Q: How does a small protein grip a mostly helical surface where acidic side chains lie among hydrophobic ones? Burying the greasy groups pays, but burying a charge without a partner costs. The target is a polymerase beta nucleotidyltransferase domain-containing protein from Vulcanisaeta, and the binder is a 76-residue minibinder.

Target: MAFNEGYVYHSMSREERESLISRIRGILREYGVSLGIVFGSFVDLDEFRDIDIAVYGRGIDLNRVLSLGARLEEVLGIPVDVVSLMDVDPEFRLSILERGIVILEDVDGLYEALVSEALDELYLVRHEEDLVQ

Starting binder: MKRELTKEERKEIIHFNEYLIRKFRAKGLRLSESLIIAIVNSYREAKENNDPRTLKEIVREVLKKRGEDEQLAALD

This is the structural model for those sequences.
Amino acid sequence: MAFNEGYVYHSMSREERESLISRIRGILREYGVSLGIVFGSFVDLDEFRDIDIAVYGRGIDLNRVLSLGARLEEVLGIPVDVVSLMDVDPEFRLSILERGIVILEDVDGLYEALVSEALDELYLVRHEEDLVQ
Amino acid sequence: MKRELTKEERKEIIHFNEYLIRKFRAKGLRLSESLIIAIVNSYREAKENNDPRTLKEIVREVLKKRGEDEQLAALD
């Protein structure tokens, strides 16, 4: 209840958002993140309260996720929520991959691999398969 | 300078991967992460070089070079 009062909403120009993303990317690299995605209100809305970040990488456990969130919040002065892509169910994972903005991808094709793996886990085949033949 | 794939080109790869998943599953095979990465890299290189091959043609060559004969057969 007390946490709902006095929420600070941020509105940023394109240049300010790009600078913010660049700073986020640098910190994600320091933490060994191989794929980083911003999603949520930062991507979807003109104003946002916090920054949602999904990460994938070797050695990204709960402690590292929490440490990364704390570090990003300290540096940016904006609340940051970090989730591991492998810790969310495949439907939510696919939503993040499809709707988010990839800000770090250390290995070309990693994004496509994670999307395809989520689809394989869900056993989904799009209606558009006839167009691919 | 490395050419980045467009949003539409990345979407094309994902749609084709869905097709591959279906074909491979029919034969008890899986579409591996390493194969997906190879496909993306080969497609990007083809686009950099203005190679007119379709994505399917590129994937066939990737599978052949990797010696993945079962996957190659499943594609047809």
């Amino acid at each position: 209840m007390a946490f709902n009062e006095g929420y600070v909403y941020h509105s940023m120009s394109r240049e300010e958002r790009e600078s913010l993303i660049s700073r986020i990317r640098g910190i994600l690299r320091e933490y060994g993140v191989s794929l980083g995605i911003v999603f949520g209100s930062f991507v979807d809305l003109d104003e946002f309260r916090d920054i949602d970040i999904a990460v994938y990488g070797r050695g990204i456990d709960l402690n590292r996720v929490l440490s990364l969130g704390a570090r990003l919040e300290e540096v940016l002065g904006i609340p940051v929520d970090v989730v591991s892509l492998m810790d969310v169910d495949p439907e939510f994972r696919l939503s993040i991959l499809e709707r988010g903005i990839v800000i770090l991808e250390d290995v070309d094709g990693l994004y496509e691999a994670l999307v395809s793996e989520a689809l394989d886990e869900l056993y989904l085949v799009r209606h558009e398969e006839d167009l691919v033949q | 300078m490395k050419r980045e794939l467009t949003k539409e080109e990345r979407k094309e790869i994902i749609h084709f991967n869905e097709y591959l998943i279906r074909k491979f599953r029919a034969k008890g095979l899986r579409l591996s992460e390493s194969l997906i990465i190879a496909i993306v890299n080969s497609y990007r290189e083809a686009k950099e070089n203005n190679d007119p091959r379709t994505l399917k043609e590129i994937v066939r060559e990737v599978l052949k070079k990797r010696g993945e004969d079962e996957q190659l057969a499943a594609l047809d």

A: The binder lays its first two helices against that surface. All structures and outcomes here come from a structural model, so they are plausible predictions that no measurement has verified. Every mutation is in the binder; residues mentioned up to position 44 are the binder's, and those from 56 onward are the target's.

Q: With the starting design as the current lead, what do I13N and I36H do together?

A: I13, in helix 1, only grazes E112, while I36, in helix 2, rests against E112 and A113. The variant ranks far lower, and the model cannot place it reliably on the target. Both mutations replace hydrocarbon with polar groups, and histidine may be an awkward fit, but their effects cannot be separated.

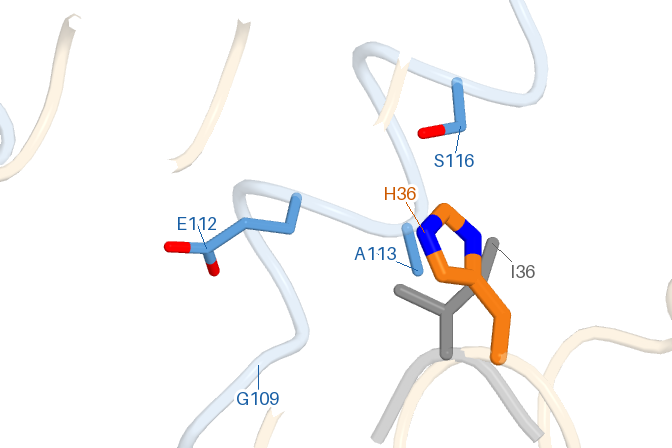
I36H near target G109, E112, A113 and S116, overlaid on the earlier pose, with the old side chain gray, the new one orange and target residues blue. Here and below, any dashes link polar atoms that lie close in one sampled model; the text counts only contacts that most of the models share.

Q: What about R10Y with I37P?

A: R10, in helix 1, forms salt bridges with E105 and E112; I37, in helix 2, lies against V107 and G109. This pair ranks far lower, with no dependable binding arrangement. Tyrosine lacks the charge to pair with those glutamates, and proline tends to disrupt helices, so either could be responsible.

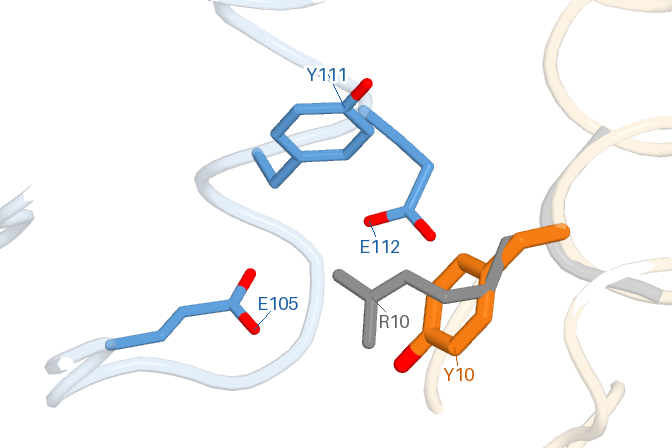
R10Y near target E105, Y111 and E112, overlaid on the earlier pose.

Q: And N17M alone?

A: N17 hydrogen-bonds from helix 1 to S116. With methionine, the design ranks far lower and has no trustworthy placement. The longer, nonpolar side chain probably leaves the serine hydroxyl unpartnered and may crowd it.

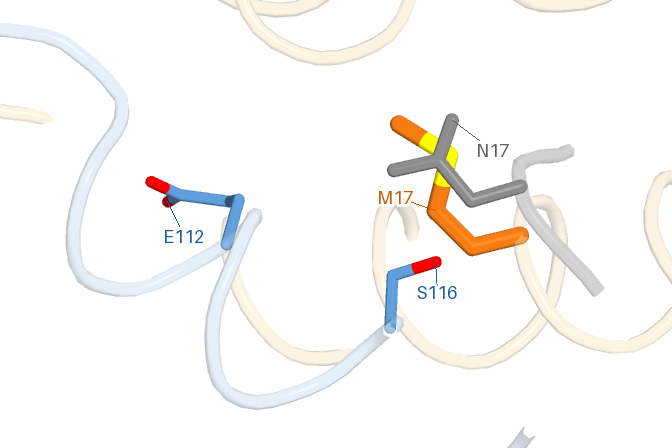
N17M with target E112 and S116.

Q: How does K2N fare with E18R?

A: K2, in the opening loop, makes a salt bridge with D108. E18, in helix 1, touches L119 and pairs with R126. Together the mutations rank far lower, leaving the docking uncertain. One removes a charge and the other sets a positive charge near R126, though neither is tested separately.

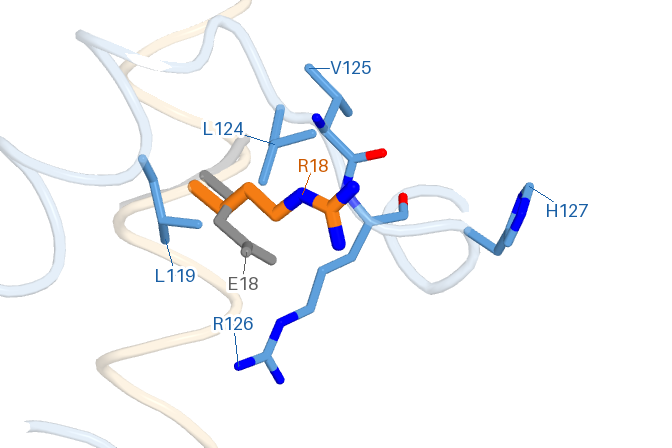
E18R near target L119, L124, V125, R126 and H127, overlaid on the earlier pose.

Q: What happens with E33G?

A: E33, in helix 2, leans on A113 and sits close to the like-charged E117. Glycine ranks far lower, and no convincing complex emerges. Any relief from repulsion is probably outweighed by lost packing and a floppier helix.

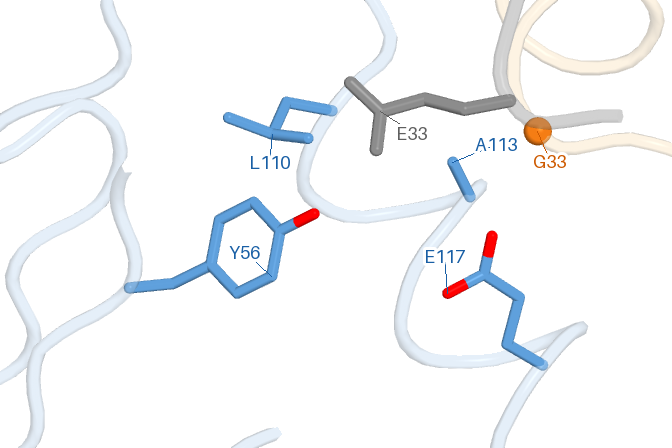
E33G with target Y56, L110, A113 and E117.

Q: And K2H?

A: Here the lysine paired with D108 is the only change. The design ranks lower. H2 makes no lasting target contact, although R22 picks up Y123 elsewhere. Histidine, shorter and mostly uncharged, is probably a poor partner for the aspartate.

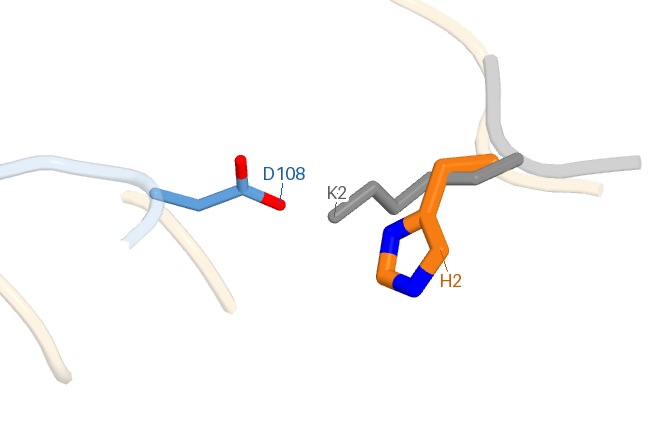
K2H with target D108.

Q: What does I37P do by itself?

A: It replaces the isoleucine against V107 and G109, and ranks far lower, without a reliable placement. Proline lacks the backbone NH that a helix uses, so it likely distorts helix 2. This mutation could account for the earlier result with R10Y, whose own effect stays unknown.

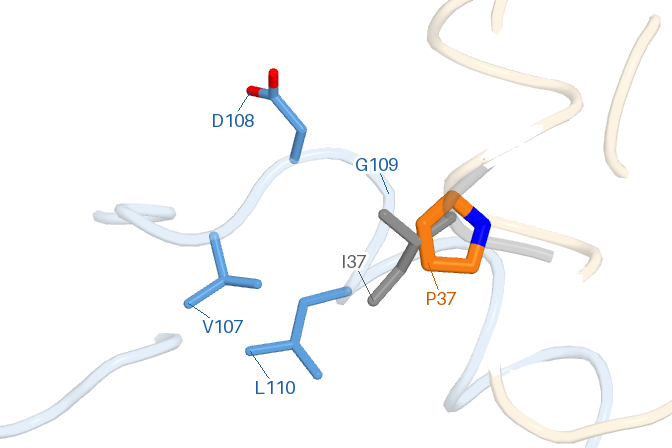
I37P with target V107, D108, G109 and L110.

Q: How about N17A plus E18L?

A: N17 bonds to S116, and E18 meets L119 and R126. The combination ranks far lower, and the model settles on no clear complex. Losing the S116 bond would fit the N17M result, but the salt bridge to R126 is also removed, so the cause is unresolved.

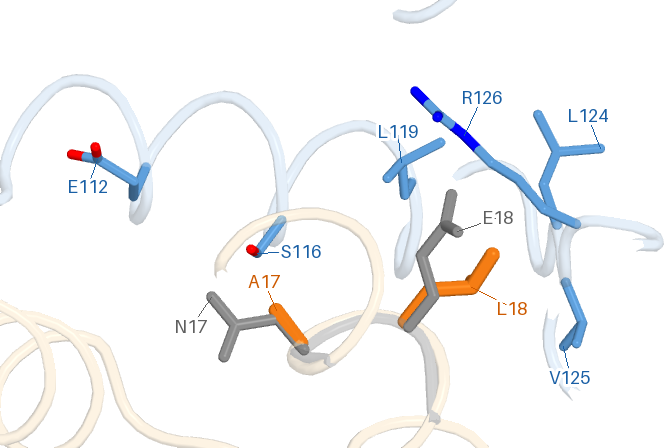
E18L and N17A near target E112, S116, L119, L124, V125 and R126, overlaid on the earlier pose.

Q: What of R22Q?

A: R22, in helix 1, lies against V125. Glutamine ranks lower. It keeps no consistent target contact, while R25 gains one with L124. Arginine's reach, or its charge near this acidic surface, may be what is missed.

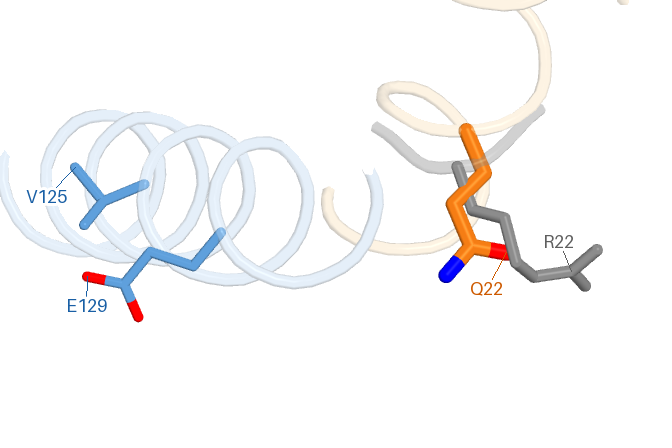
R22Q with target V125 and E129.

Q: What comes of I36V with S42A?

A: Both are in helix 2, where I36 touches E112 and A113 and S42 has no regular target contact. This design ranks far higher and becomes the current lead, carrying both mutations forward. V36 keeps the same partners, and A42 stays off the target. Elsewhere, I21 gains L119 and Y123, and E33 is no longer close to E117. The smaller valine may let the helices seat better, and alanine may stabilize helix 2; the trial cannot divide the credit.

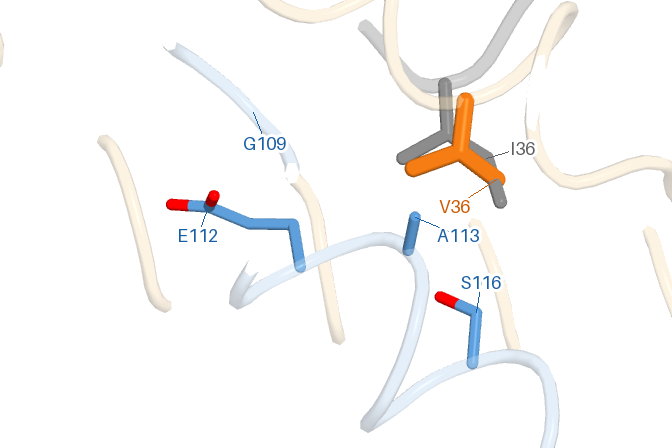
I36V with target G109, E112, A113 and S116.

Q: On that lead, what do K2H and R30Y do?

A: K2 pairs with D108, and R30, in a loop, just brushes D120. The result ranks far lower. H2 loses the salt bridge, and Y30 still only brushes D120. R25 also loses its hydrogen bond to the D120 backbone, and E33 again approaches E117. K2H likely contributes, as before, while removing another positive charge may add to the cost.

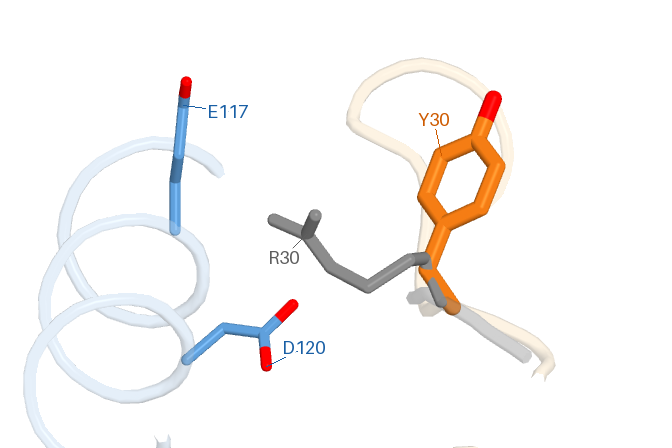
R30Y with target E117 and D120.

Q: And I14A with I37V?

A: I14, in helix 1, presses against E112 and V115, and I37 covers V107 and G109. Shortening both ranks far lower, with no credible docking. Each helix probably loses useful hydrophobic packing, though one mutation could dominate.

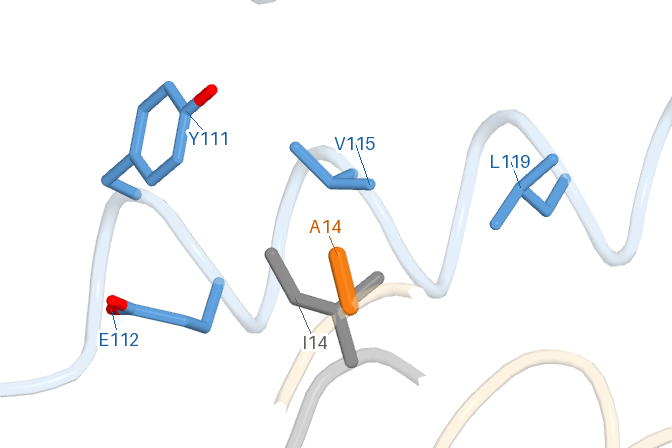
I14A with target Y111, E112, V115 and L119.

Q: What about S32T with V36I?

A: S32 is a loop residue with no stable target contact, and V36 sits against E112 and A113. The variant ranks far lower. T32 stays off the target and I36 keeps valine's partners, but I21 loses L119 and Y123, R25 loses its bond to the D120 backbone, and E33 nears E117. Much of the earlier gain reverses with A42 still present, which suggests valine's smaller size matters, although S32T could contribute.

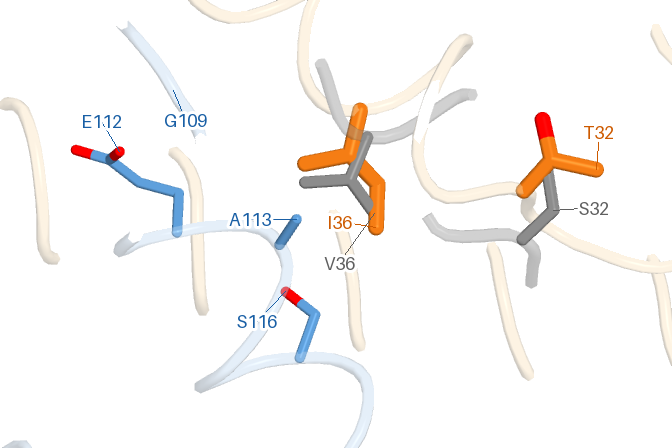
V36I and S32T with target G109, E112, A113 and S116.

Q: How do R22K and R25N fare?

A: In this lead, R22 only skims Y123. R25, also in helix 1, forms a salt bridge with D120, hydrogen-bonds to its backbone and lies along Y123 and L124. The pair ranks lower. K22 still skims Y123, while N25 keeps just a hydrogen bond to D120. The lost charge pairing and packing at 25 are the likelier cause, though not an isolated one.

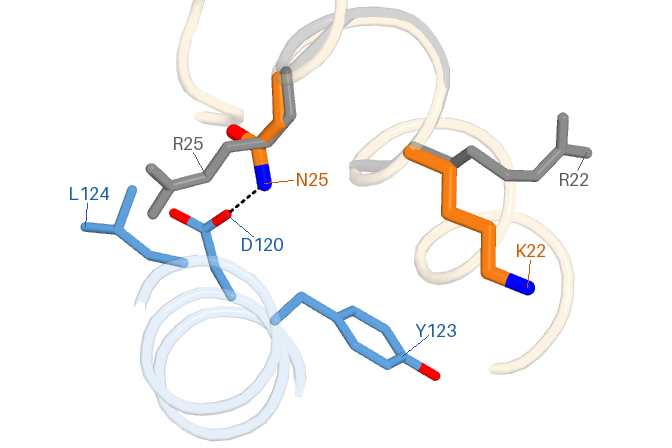
R25N and R22K with target D120, Y123 and L124.

Q: What does E33W do?

A: E33 now hydrogen-bonds to Y56 and touches A113. Tryptophan ranks higher, and this design takes over as the current lead. W33 nestles against Y56, M86, L110, A113, L114 and E117, and hydrogen-bonds to E117; R10 also gains Y111. The indole probably fills a largely hydrophobic hollow while offering its NH to the glutamate. That fits the glycine result, since glycine offers neither bulk nor a side-chain bond.

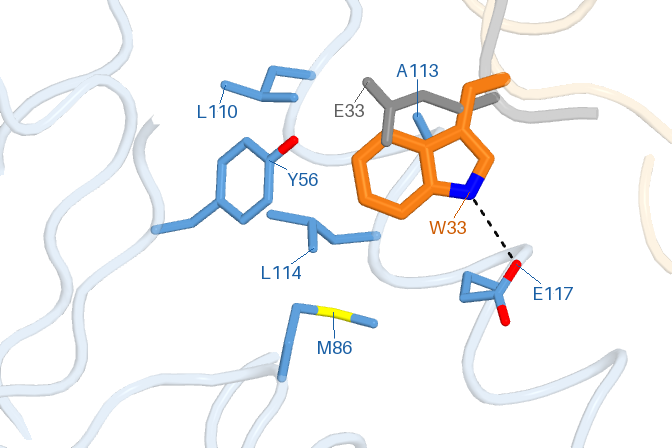
E33W with target Y56, M86, L110, A113, L114 and E117.

Q: And E18W?

A: In the current lead, E18 rests on L119. The variant ranks about level with it and is not carried forward. W18 reaches both L119 and Y123, and I21 gains S116. The contacts do not explain why this extra packing brings no benefit.

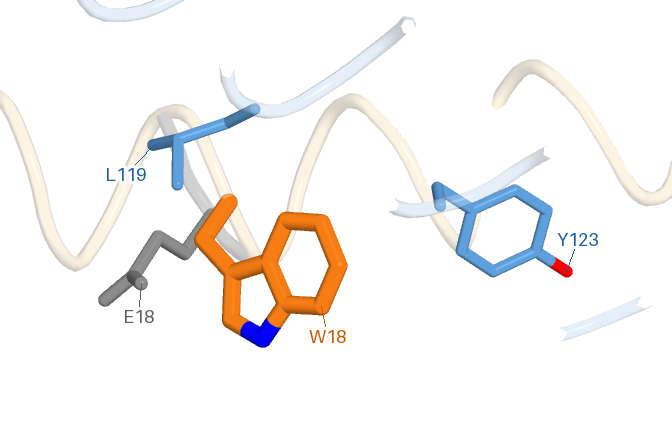
E18W with target L119 and Y123.

Q: What about R22S with R25A?

A: R22 lies against Y123, and R25 bonds to D120 and contacts Y123 and L124. This variant ranks lower. Both small residues still touch Y123, but position 25 loses D120 and L124. W33 also loses M86, while R44 adds packing against D108. As with N25, the missing salt bridge is a plausible cause, but both trials also change R22.

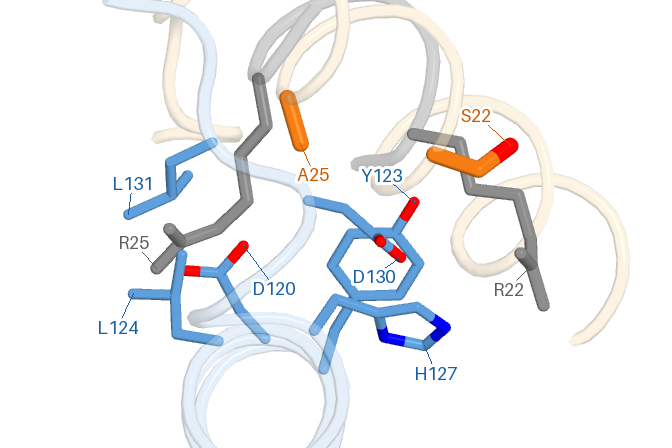
R25A and R22S with target D120, Y123, L124, H127, D130 and L131.

Q: Which design comes out best overall?

A: The one carrying E33W, I36V and S42A. It ranks far higher than the start, and its interface is predicted with confidence.

Final binder: MKRELTKEERKEIIHFNEYLIRKFRAKGLRLSWSLVIAIVNAYREAKENNDPRTLKEIVREVLKKRGEDEQLAALD

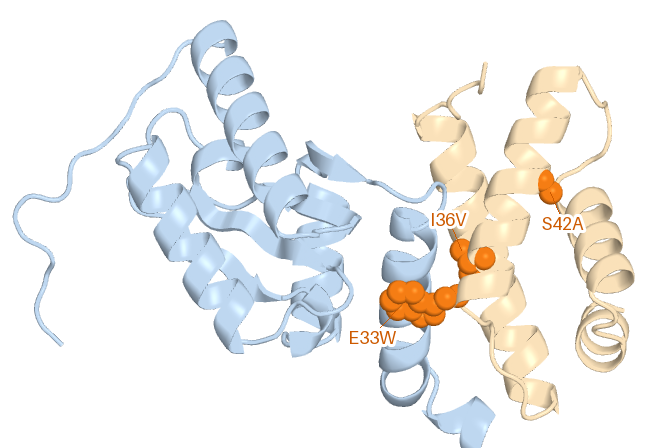
The final complex, with the target pale blue, the binder pale orange and side chains that differ from the start as orange spheres.

Q: So what does this target want from a binder?

A: The predictions favor closely fitted hydrophobic packing bordered by positive charges. On helix 2, they favor tryptophan at 33, reaching toward Y56, M86, L110 and L114 and bonding to E117, and probably a compact valine at 36 against E112 and A113. I37 and V40 cover G109, while I14 and I21 on helix 1 meet Y111, V115, L119 and Y123. N17 supplies a small polar partner for S116.

Around that packing, K2 and R44 pair with D108, R10 with E105 and E112, and R25 with D120. Of these, only K2 is changed alone, and R44 is never varied. Arginine is also preferred to glutamine at 22.

The predictions argue against proline at 37, glycine at 33 and methionine at 17. Less certainly, they disfavor extra bulk at 36, trimming I14 and I37 together, and stripping the positive charges that face the target's acids.